Interviewer: The target is a bacterial transcriptional activator domain-containing protein from Chloroflexota bacterium, possibly one domain of it: MDSNDPRADPVVVDLIELAGLWVAAGEWQALGRTLERLDEQLTRRFAADEGFARRFRELNRLASGGGSPEEIRRTYRRAVVG

The starting antibody Fv, numbered sequentially along each chain, is: VH: QVQLLESGGGLVQPGRSLRLSCAASGFEILFLSMHWVRQPPGKGLEWVSGSYINGDFTVYADSVKGRFTISRDSAKNSLHLQMNSLRVEDTALYYCAKFPPSTDEESDFVPISHIWGQGTMVTVSS VL: AIRMTQSPSSLSASVGDRVTITCRASQSISDYLNWYQQKPGKAPNLLIYASSNLASGVPSRFSGSGSGTDFTLTISSLQPEDFATYYCQQRYTYPFTFGGGTKVEIK

Predicted complex (target, then binder):
């Protein structure tokens, strides 16, 4: 068990899950707020995993910058799985 | 409209294998934490395994580690449990489930959904 | 693994009674605790999440409280449909363990 892996943390996992629900619903403002909370958790508690956090920051930039729903969905999947 | 449906249970001898399936409809499991929970007849609930981060992270109860493998089939939108080296004490109704969030902090965004299937019965008997 | 000790294991009560069920964790789990109701032949149904938050569609006679290690589910006025078995579950860390259950029977 890797206790320092953010993907092993139930709160981080819950926020990733919530982000996915917003992507599916096309709720970009809610997605942005969820991704900001996720970034706070990752930065504050898992600073060594900057690459993981960066992928979700890139998702947030795409969603706020007018990316298509398909691009946002693909980017979300890529952020989650790498 | 939203549903989880388990299948693949049955009667098997100790030492044999079974593969359980859980088909999700009305939502995609790709992004979600998904779990197997079992309940022996007349007894309590026992968490068995969870699949997180699209299957990149999996966790098992000690009683099943090394024997059970949780997995996903994203093309079929399904969750699976491969159960090897089955024992009599694995006899149970096996549920597929999505749990609510761990904290109330997330409740401010959307009504939190949780879903359990009806279960599929696994009986391990000689 | 975090042990969840549920009390009592069973109880009998009359319609209209106030019912209290407790759950104790072997270590602090903050407020990461769910309560479920299960009727015979049915899957568990969520009542309370994160210790005190009432799930959608659950009657207001159900309430939850507690933080740390000691948690309580209260039914303020027991109804005939509340005859069921109740489980707590910690969501603090893997494995996500359940309590042993409390069977509520009508007197």
């Amino acid at each position: 068990m890797d206790s320092n892996d953010p993907r092993a943390d139930p709160v981080v996992v819950d926020l990733i899950e919530l982000a996915g629900l917003w992507v599916a619903a096309g709720e970009w403002q809610a997605l942005g707020r969820t991704l900001e909370r996720l970034d706070e958790q990752l930065t504050r508690r898992f600073a060594a995993d900057e690459g993981f956090a960066r992928r979700f920051r890139e998702l947030n930039r795409l969603a706020s910058g007018g990316g298509s729903p398909e691009e946002i969905r693909r980017t979300y999947r890529r952020a989650v799985v790498g | 409209q939203v549903q989880l449906l388990e299948s693949g249970g049955g009667l098997v001898q100790p030492g044999r294998s079974l593969r359980l399936s859980c088909a999700a409809s009305g939502f995609e499991i790709l992004f979600l934490s998904m779990h197997w929970v079992r309940q022996p007849p007349g007894k309590g609930l026992e968490w068995v395994s969870g699949s997180y981060i699209n299957g990149d992270f999996t966790v098992y109860a000690d009683s099943v580690k090394g024997r059970f493998t949780i997995s996903r089939d994203s093309a079929k939108n399904s969750l699976h449990l491969q159960m090897n080296s089955l024992r009599v004490e694995d006899t149970a109704l096996y549920y597929c489930a999505k749990f609510p969030p761990s904290t109330d902090e997330e409740s401010d965004f959307v009504p939190i959904s949780h879903i359990w299937g009806q279960g599929t019965m696994v009986t391990v008997s000689s | 693994a975090i042990r969840m000790t549920q009390s009592p294991s069973s109880l009998s009560a009359s319609v209209g009674d106030r019912v209290t069920i407790t759950c104790r964790a072997s270590q602090s789990i903050s407020d990461y605790l769910n309560w479920y109701q299960q009727k015979p032949g049915k899957a568990p149904n969520l009542l309370i999440y994160a210790s005190s938050n009432l799930a959608s569609g659950v009657p207001s006679r159900f309430s939850g409280s507690g933080s740390g290690t000691d948690f309580t589910l209260t039914i303020s006025s027991l109804q005939p449909e509340d005859f069921a078995t109740y489980y707590c579950q910690q969501r603090y860390t893997y494995p996500f363990t359940f309590g042993g259950g409390t069977k509520v029977e009508i007197k």

Designer: All structures and binding effects here, however plausible, are computed rather than measured.

Interviewer: With H: and L: marking the binder's heavy and light chains, and target residues unprefixed, how do S to A at position H:102 and Y to F at position L:32 fare?

Designer: This candidate is level with the start by the score. H:A102 loses the side-chain hydrogen bond to D14 but keeps the backbone one, and L:F32 still rests against V11. Neither hydroxyl seems essential. The starting design stays.

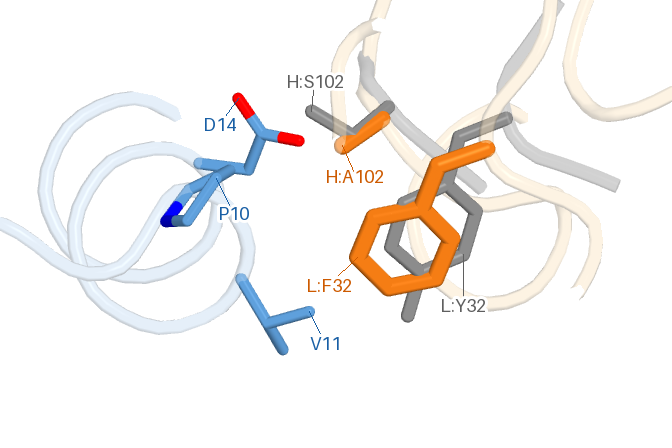
S to A at H:102 and Y to F at L:32, with old side chains gray, new ones orange, and target residues P10, V11 and D14 blue. Dashes in these pictures mark polar contacts in a single prediction; only those that persist from model to model count as bonds in the text.

Interviewer: What about F to W at position H:57 with F to I at position L:96?

Designer: The score shows no real difference, so neither is kept. In a shifted pose, the larger ring retains R7 and trades A8 for D5 and V13, while L:I96 loses P10. Gains and losses may cancel.

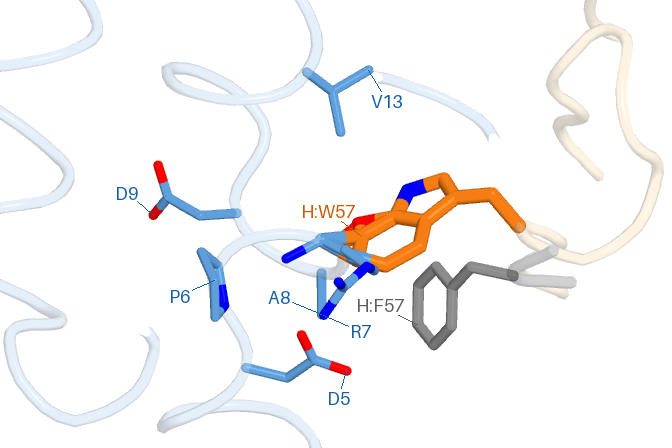
F to W at H:57, with target residues D5, R7, A8 and V13.

Interviewer: And I to D at position H:53 with F to V at position L:96?

Designer: Another tie, and the start remains. Isoleucine touches R7, V13 and V80, whereas aspartate keeps only V80, and L:V96 lets go of P10. The binder shifts and makes new contacts with L18 and W22, which may compensate.

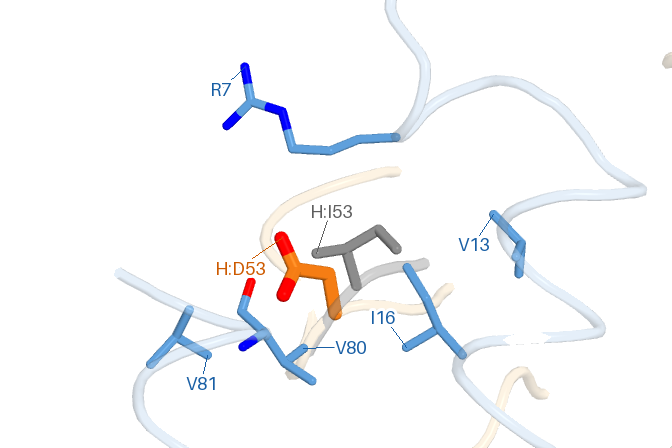
I to D at H:53, with target residues R7, V13 and V80.

Interviewer: How do F to V at position H:31 and E to Q at position H:106 do?

Designer: They come out about even and are set aside. Valine keeps Y76 but loses G20. Glutamine removes a negative charge near the acidic D14, which should ease repulsion, but it only grazes L18, where glutamate sits snugly.

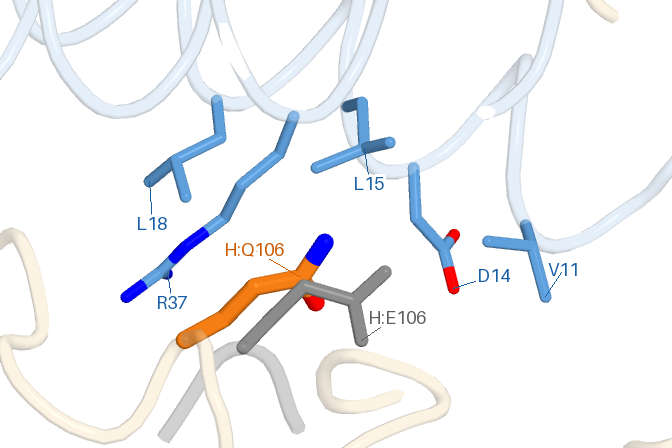
E to Q at H:106, with target residues D14, L18 and R37.

Interviewer: What does E to N at position H:106 do alone?

Designer: It leaves the score essentially unchanged, so the start still stands. The like charge beside D14 disappears, along with the L18 contact. Either the repulsion matters little or the lost packing offsets the relief.

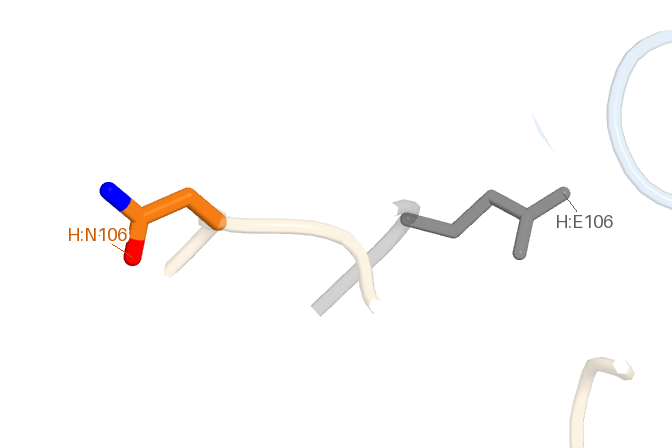
E to N at H:106, with the old binder laid onto the new pose and no target residue close enough to draw.

Interviewer: And I to P at position H:53?

Designer: That is superior by the score and becomes the best design so far. Proline exchanges R7, V13 and V80 for I16. Its compact, nonpolar ring may suit this helix surface and stiffen the binder's CDR-H2 loop. Contacts alone don't explain the gain, especially as L:R91 loses its salt bridge to D14.

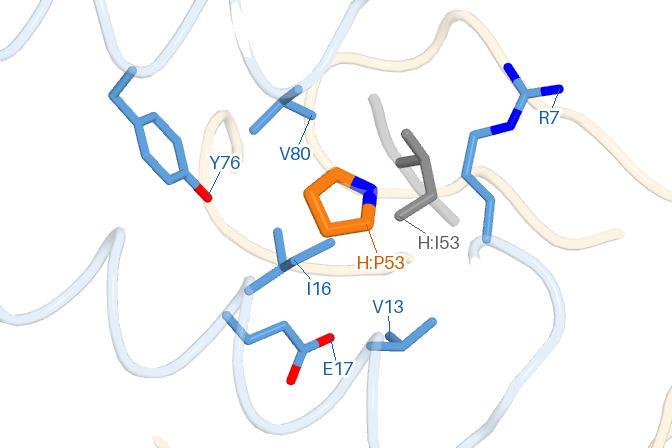
I to P at H:53, with target residues R7, V13, I16 and V80.

Interviewer: On that design, what about F to M at position H:57 and E to D at position H:105?

Designer: The pair is inferior by the score and is dropped. Methionine keeps R7 and A8 and adds M1, while the shorter aspartate loses a faint touch on R37. L:Y94 also leaves A8. Reduced reach or greater flexibility could be responsible.

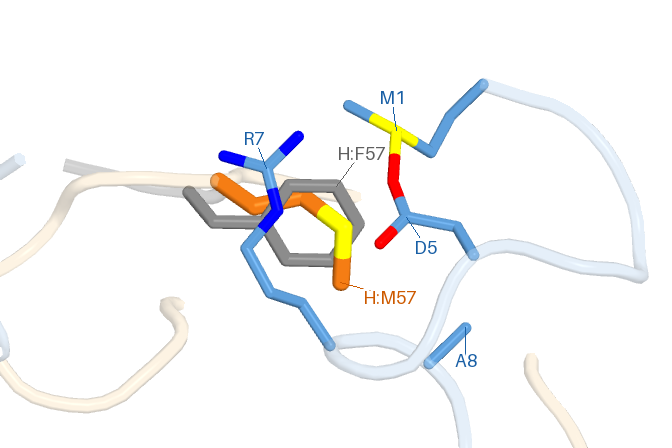
F to M at H:57, with target residues M1, R7 and A8.

Interviewer: What comes of E to Q at position H:28 with Y to L at position L:94?

Designer: A far inferior candidate by the score. Neutral glutamine gives up the salt bridge to R73, while leucine still meets A8, as tyrosine does. The lost charge pair is the visible change, but removing the aromatic ring may also cost. Both are discarded.

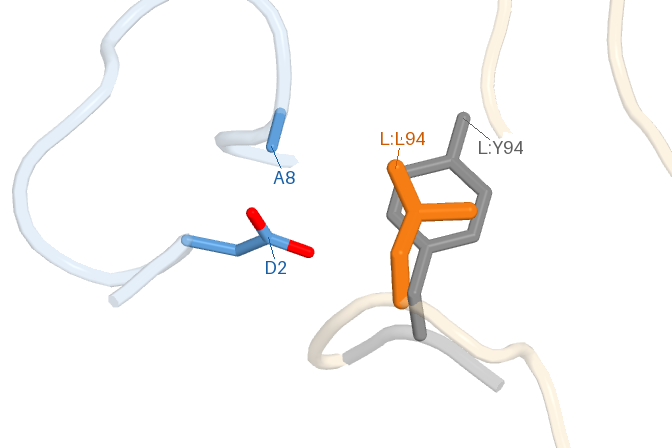
Y to L at L:94, with target residues D2 and A8.

Interviewer: How about S to H at position H:33 and Y to L at position L:92?

Designer: They roughly match the best design so far, which stays. Histidine loses serine's side-chain hydrogen bond to E17, preserves the backbone bond and adds contact with V13, perhaps an even trade. L:L92 leaves M1 and only brushes A8 and P10.

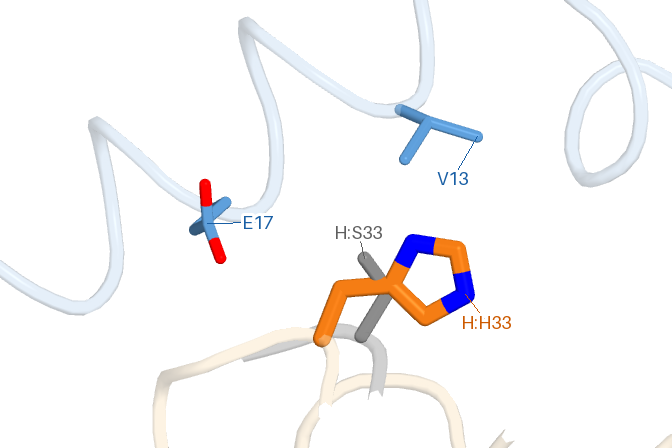
S to H at H:33, with target residues V13 and E17.

Interviewer: And F to L at position H:31 with D to I at position H:56?

Designer: By the score this is inferior, so neither carries forward. Phenylalanine spans G20, A24, R73 and Y76, whereas leucine settles on Y76, R77 and V80. Position H:56 swaps V81 for R7. The pose shifts, parting H:E28 from R73 and H:P53 from I16, which may outweigh new light-chain contacts.

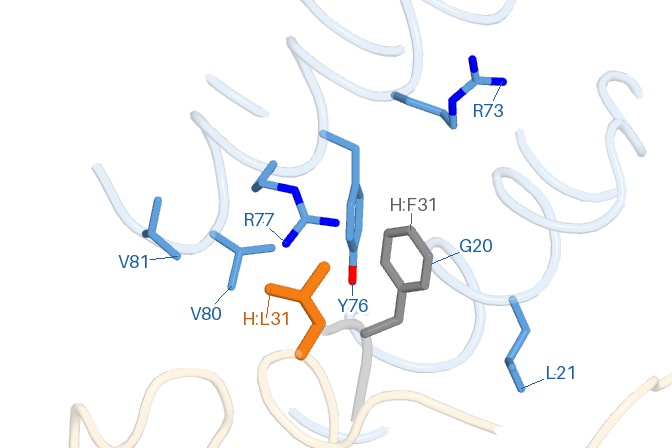
F to L at H:31, with target residues G20, R73, Y76, R77 and V80.

Interviewer: What happens with S to N at position H:102 and T to R at position L:93?

Designer: The candidate is superior by the score, and both edits are kept. H:N102 leaves P10 but retains the backbone hydrogen bond to D14, and L:R93 skims P10 instead of M1. Neither gains much directly, so the benefit may lie in the shifted pose, where H:F31 reaches V81, H:P53 meets V13 and H:P101 meets L18. H:E28 loses R73 here too, so that bridge appears dispensable.

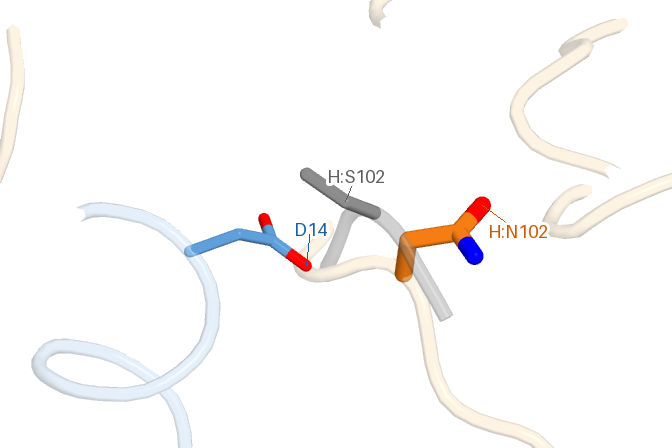
S to N at H:102, with target residue D14 and the old binder laid onto the new pose.

Interviewer: What about F to G at position H:31 and I to A at position H:112?

Designer: Those prove inferior by the score and are left behind. The phenyl ring lies against Y76, R77, V80 and V81, a largely nonpolar patch that glycine has no side chain to cover. Position H:112 goes from no stable contact to grazing L21. The missing ring is the likelier cause, though the pose also moves.

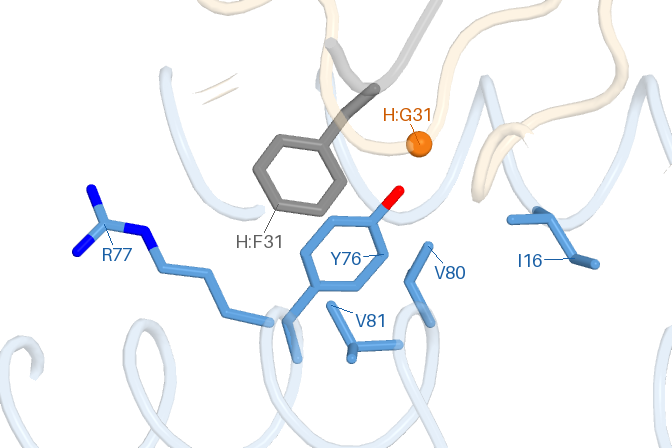
F to G at H:31, with target residues Y76, R77, V80 and V81.

Interviewer: And Y to T at position H:52 with F to V at position H:57?

Designer: Superior by the score, this becomes the best design so far. Threonine keeps V13 but gives up A8, including a hydrogen bond to its backbone. Valine touches R7 and A8 instead of D5 and R7. H:D56 gains a salt bridge with R7, so smaller side chains may let this loop fit the target's loop more closely.

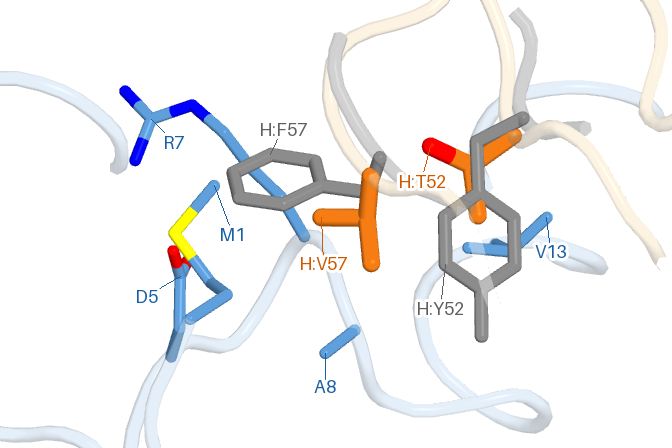
Y to T at H:52 and F to V at H:57, with target residues D5, R7, A8 and V13.

Interviewer: How do S to R at position H:33 and Y to V at position L:32 fare?

Designer: They are far inferior by the score, and neither stays. Arginine forms salt bridges with D14 and E17, but valine loses V11. The pose shifts, separating H:F31 from V81, H:P101 from L18 and H:E105 from W22. The new charge pairs apparently cannot repay the lost packing, though either edit could be at fault.

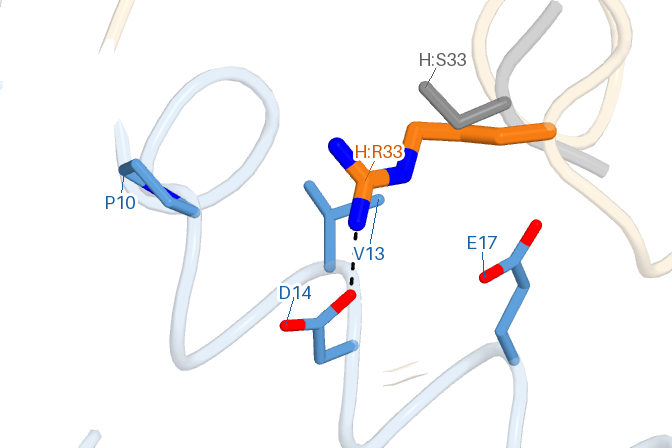
S to R at H:33, with target residues V13, D14 and E17.

Interviewer: What of P to Y at position H:100 and F to L at position L:96?

Designer: Together they are superior by the score and carry forward. Tyrosine lightly touches D14, where proline has no lasting contact, and leucine holds P10 as phenylalanine does. The gain may be indirect: H:L32 now lies against E17 and L21, and H:P53 regains I16, although H:E28 loses a salt bridge to R77.

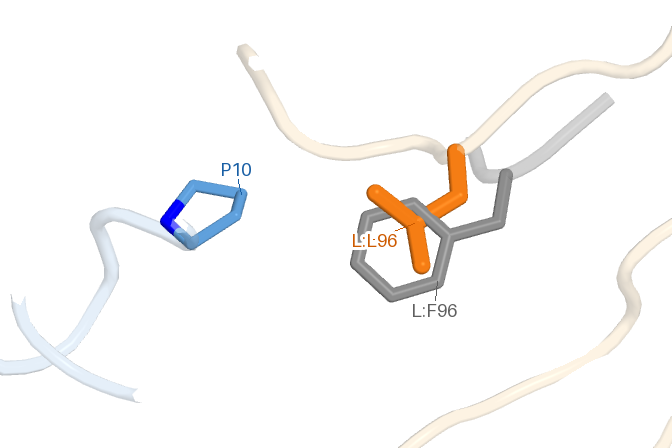
F to L at L:96, with target residue P10.

Interviewer: And F to Q at position H:31 alone?

Designer: That edit is inferior by the score, so phenylalanine stays. Packing across Y76, R77, V80 and V81 dwindles to glancing contact with E17 and Y76, and H:P53 loses I16. As a lone edit, it is the clearest sign that this patch prefers a nonpolar partner.

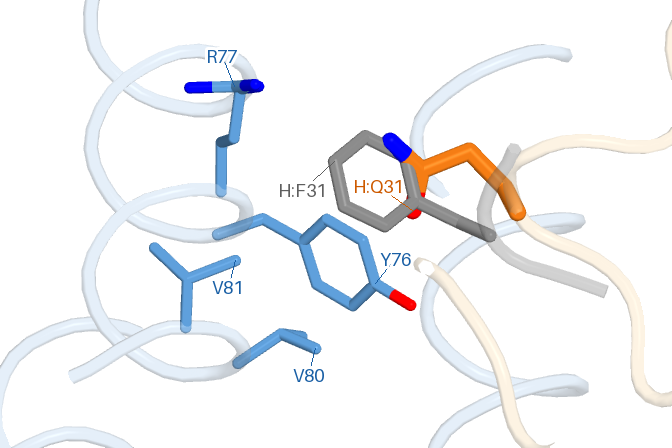
F to Q at H:31, with target residues Y76, R77, V80 and V81.

Interviewer: What about D to E at position H:56 with Y to W at position L:94?

Designer: The result is inferior by the score, and both are dropped. Glutamate brushes R7, V80 and V81, little more than aspartate's light touch on V80. Tryptophan keeps A8 and P10, loses D9 and adds a hydrogen bond to the backbone of A8. These contacts don't clearly explain the decline.

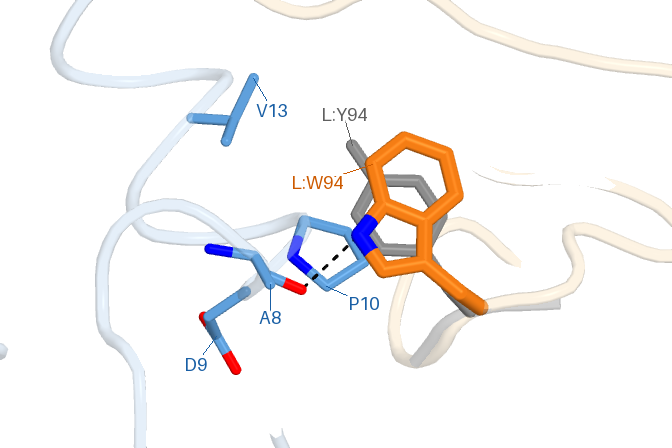
Y to W at L:94, with target residues A8, D9 and P10.

Interviewer: Which design is best overall?

Designer: The one carrying H:T52, H:P53, H:V57, H:Y100, H:N102, L:R93 and L:L96. It is far superior to the start by the score, with a confidently predicted interface: VH: QVQLLESGGGLVQPGRSLRLSCAASGFEILFLSMHWVRQPPGKGLEWVSGSTPNGDVTVYADSVKGRFTISRDSAKNSLHLQMNSLRVEDTALYYCAKFYPNTDEESDFVPISHIWGQGTMVTVSS VL: AIRMTQSPSSLSASVGDRVTITCRASQSISDYLNWYQQKPGKAPNLLIYASSNLASGVPSRFSGSGSGTDFTLTISSLQPEDFATYYCQQRYRYPLTFGGGTKVEIK

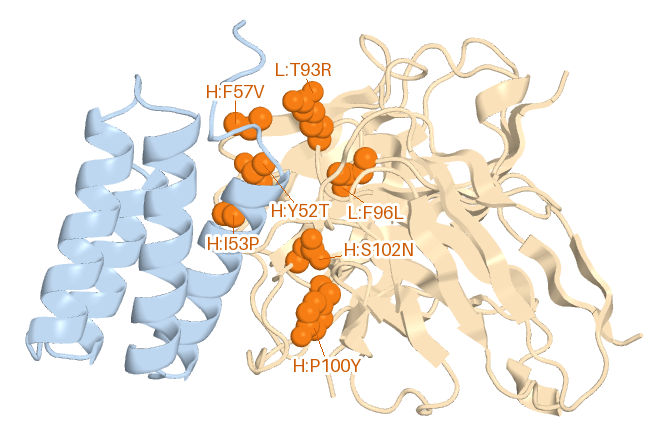
The whole final complex, target pale blue and binder pale orange, with side chains that differ from the start as orange spheres.

Interviewer: What does this target want from a binder?

Designer: The predictions favor nonpolar cover for its helices: H:F31 on Y76, R77, V80 and V81, H:P53 on V13 and I16, and H:L32, H:P101, H:V110, H:P111 and H:I112 across L18, L21 and W22. Light-chain tyrosines and L:L96 cover A8 through V11. Beside R7, A8 and V13, the compact H:T52 and H:V57 are favored as a pair.

Complementary charges surround that packing, with H:K98 at E17, L:R91 at D14, and H:D104 and H:E105 at R37. Positions H:33 and H:102 supply backbone hydrogen bonds to E17 and D14.

The predictions argue against glutamine or glycine at H:31. Even nonpolar replacements bring no gain there, with valine in a tied candidate and leucine in an inferior one. Arginine at H:33, valine at L:32 and replacements for L:Y94 also look risky, though that evidence comes from paired edits. Above all, they disfavor adding a salt bridge at the expense of packing across the helices.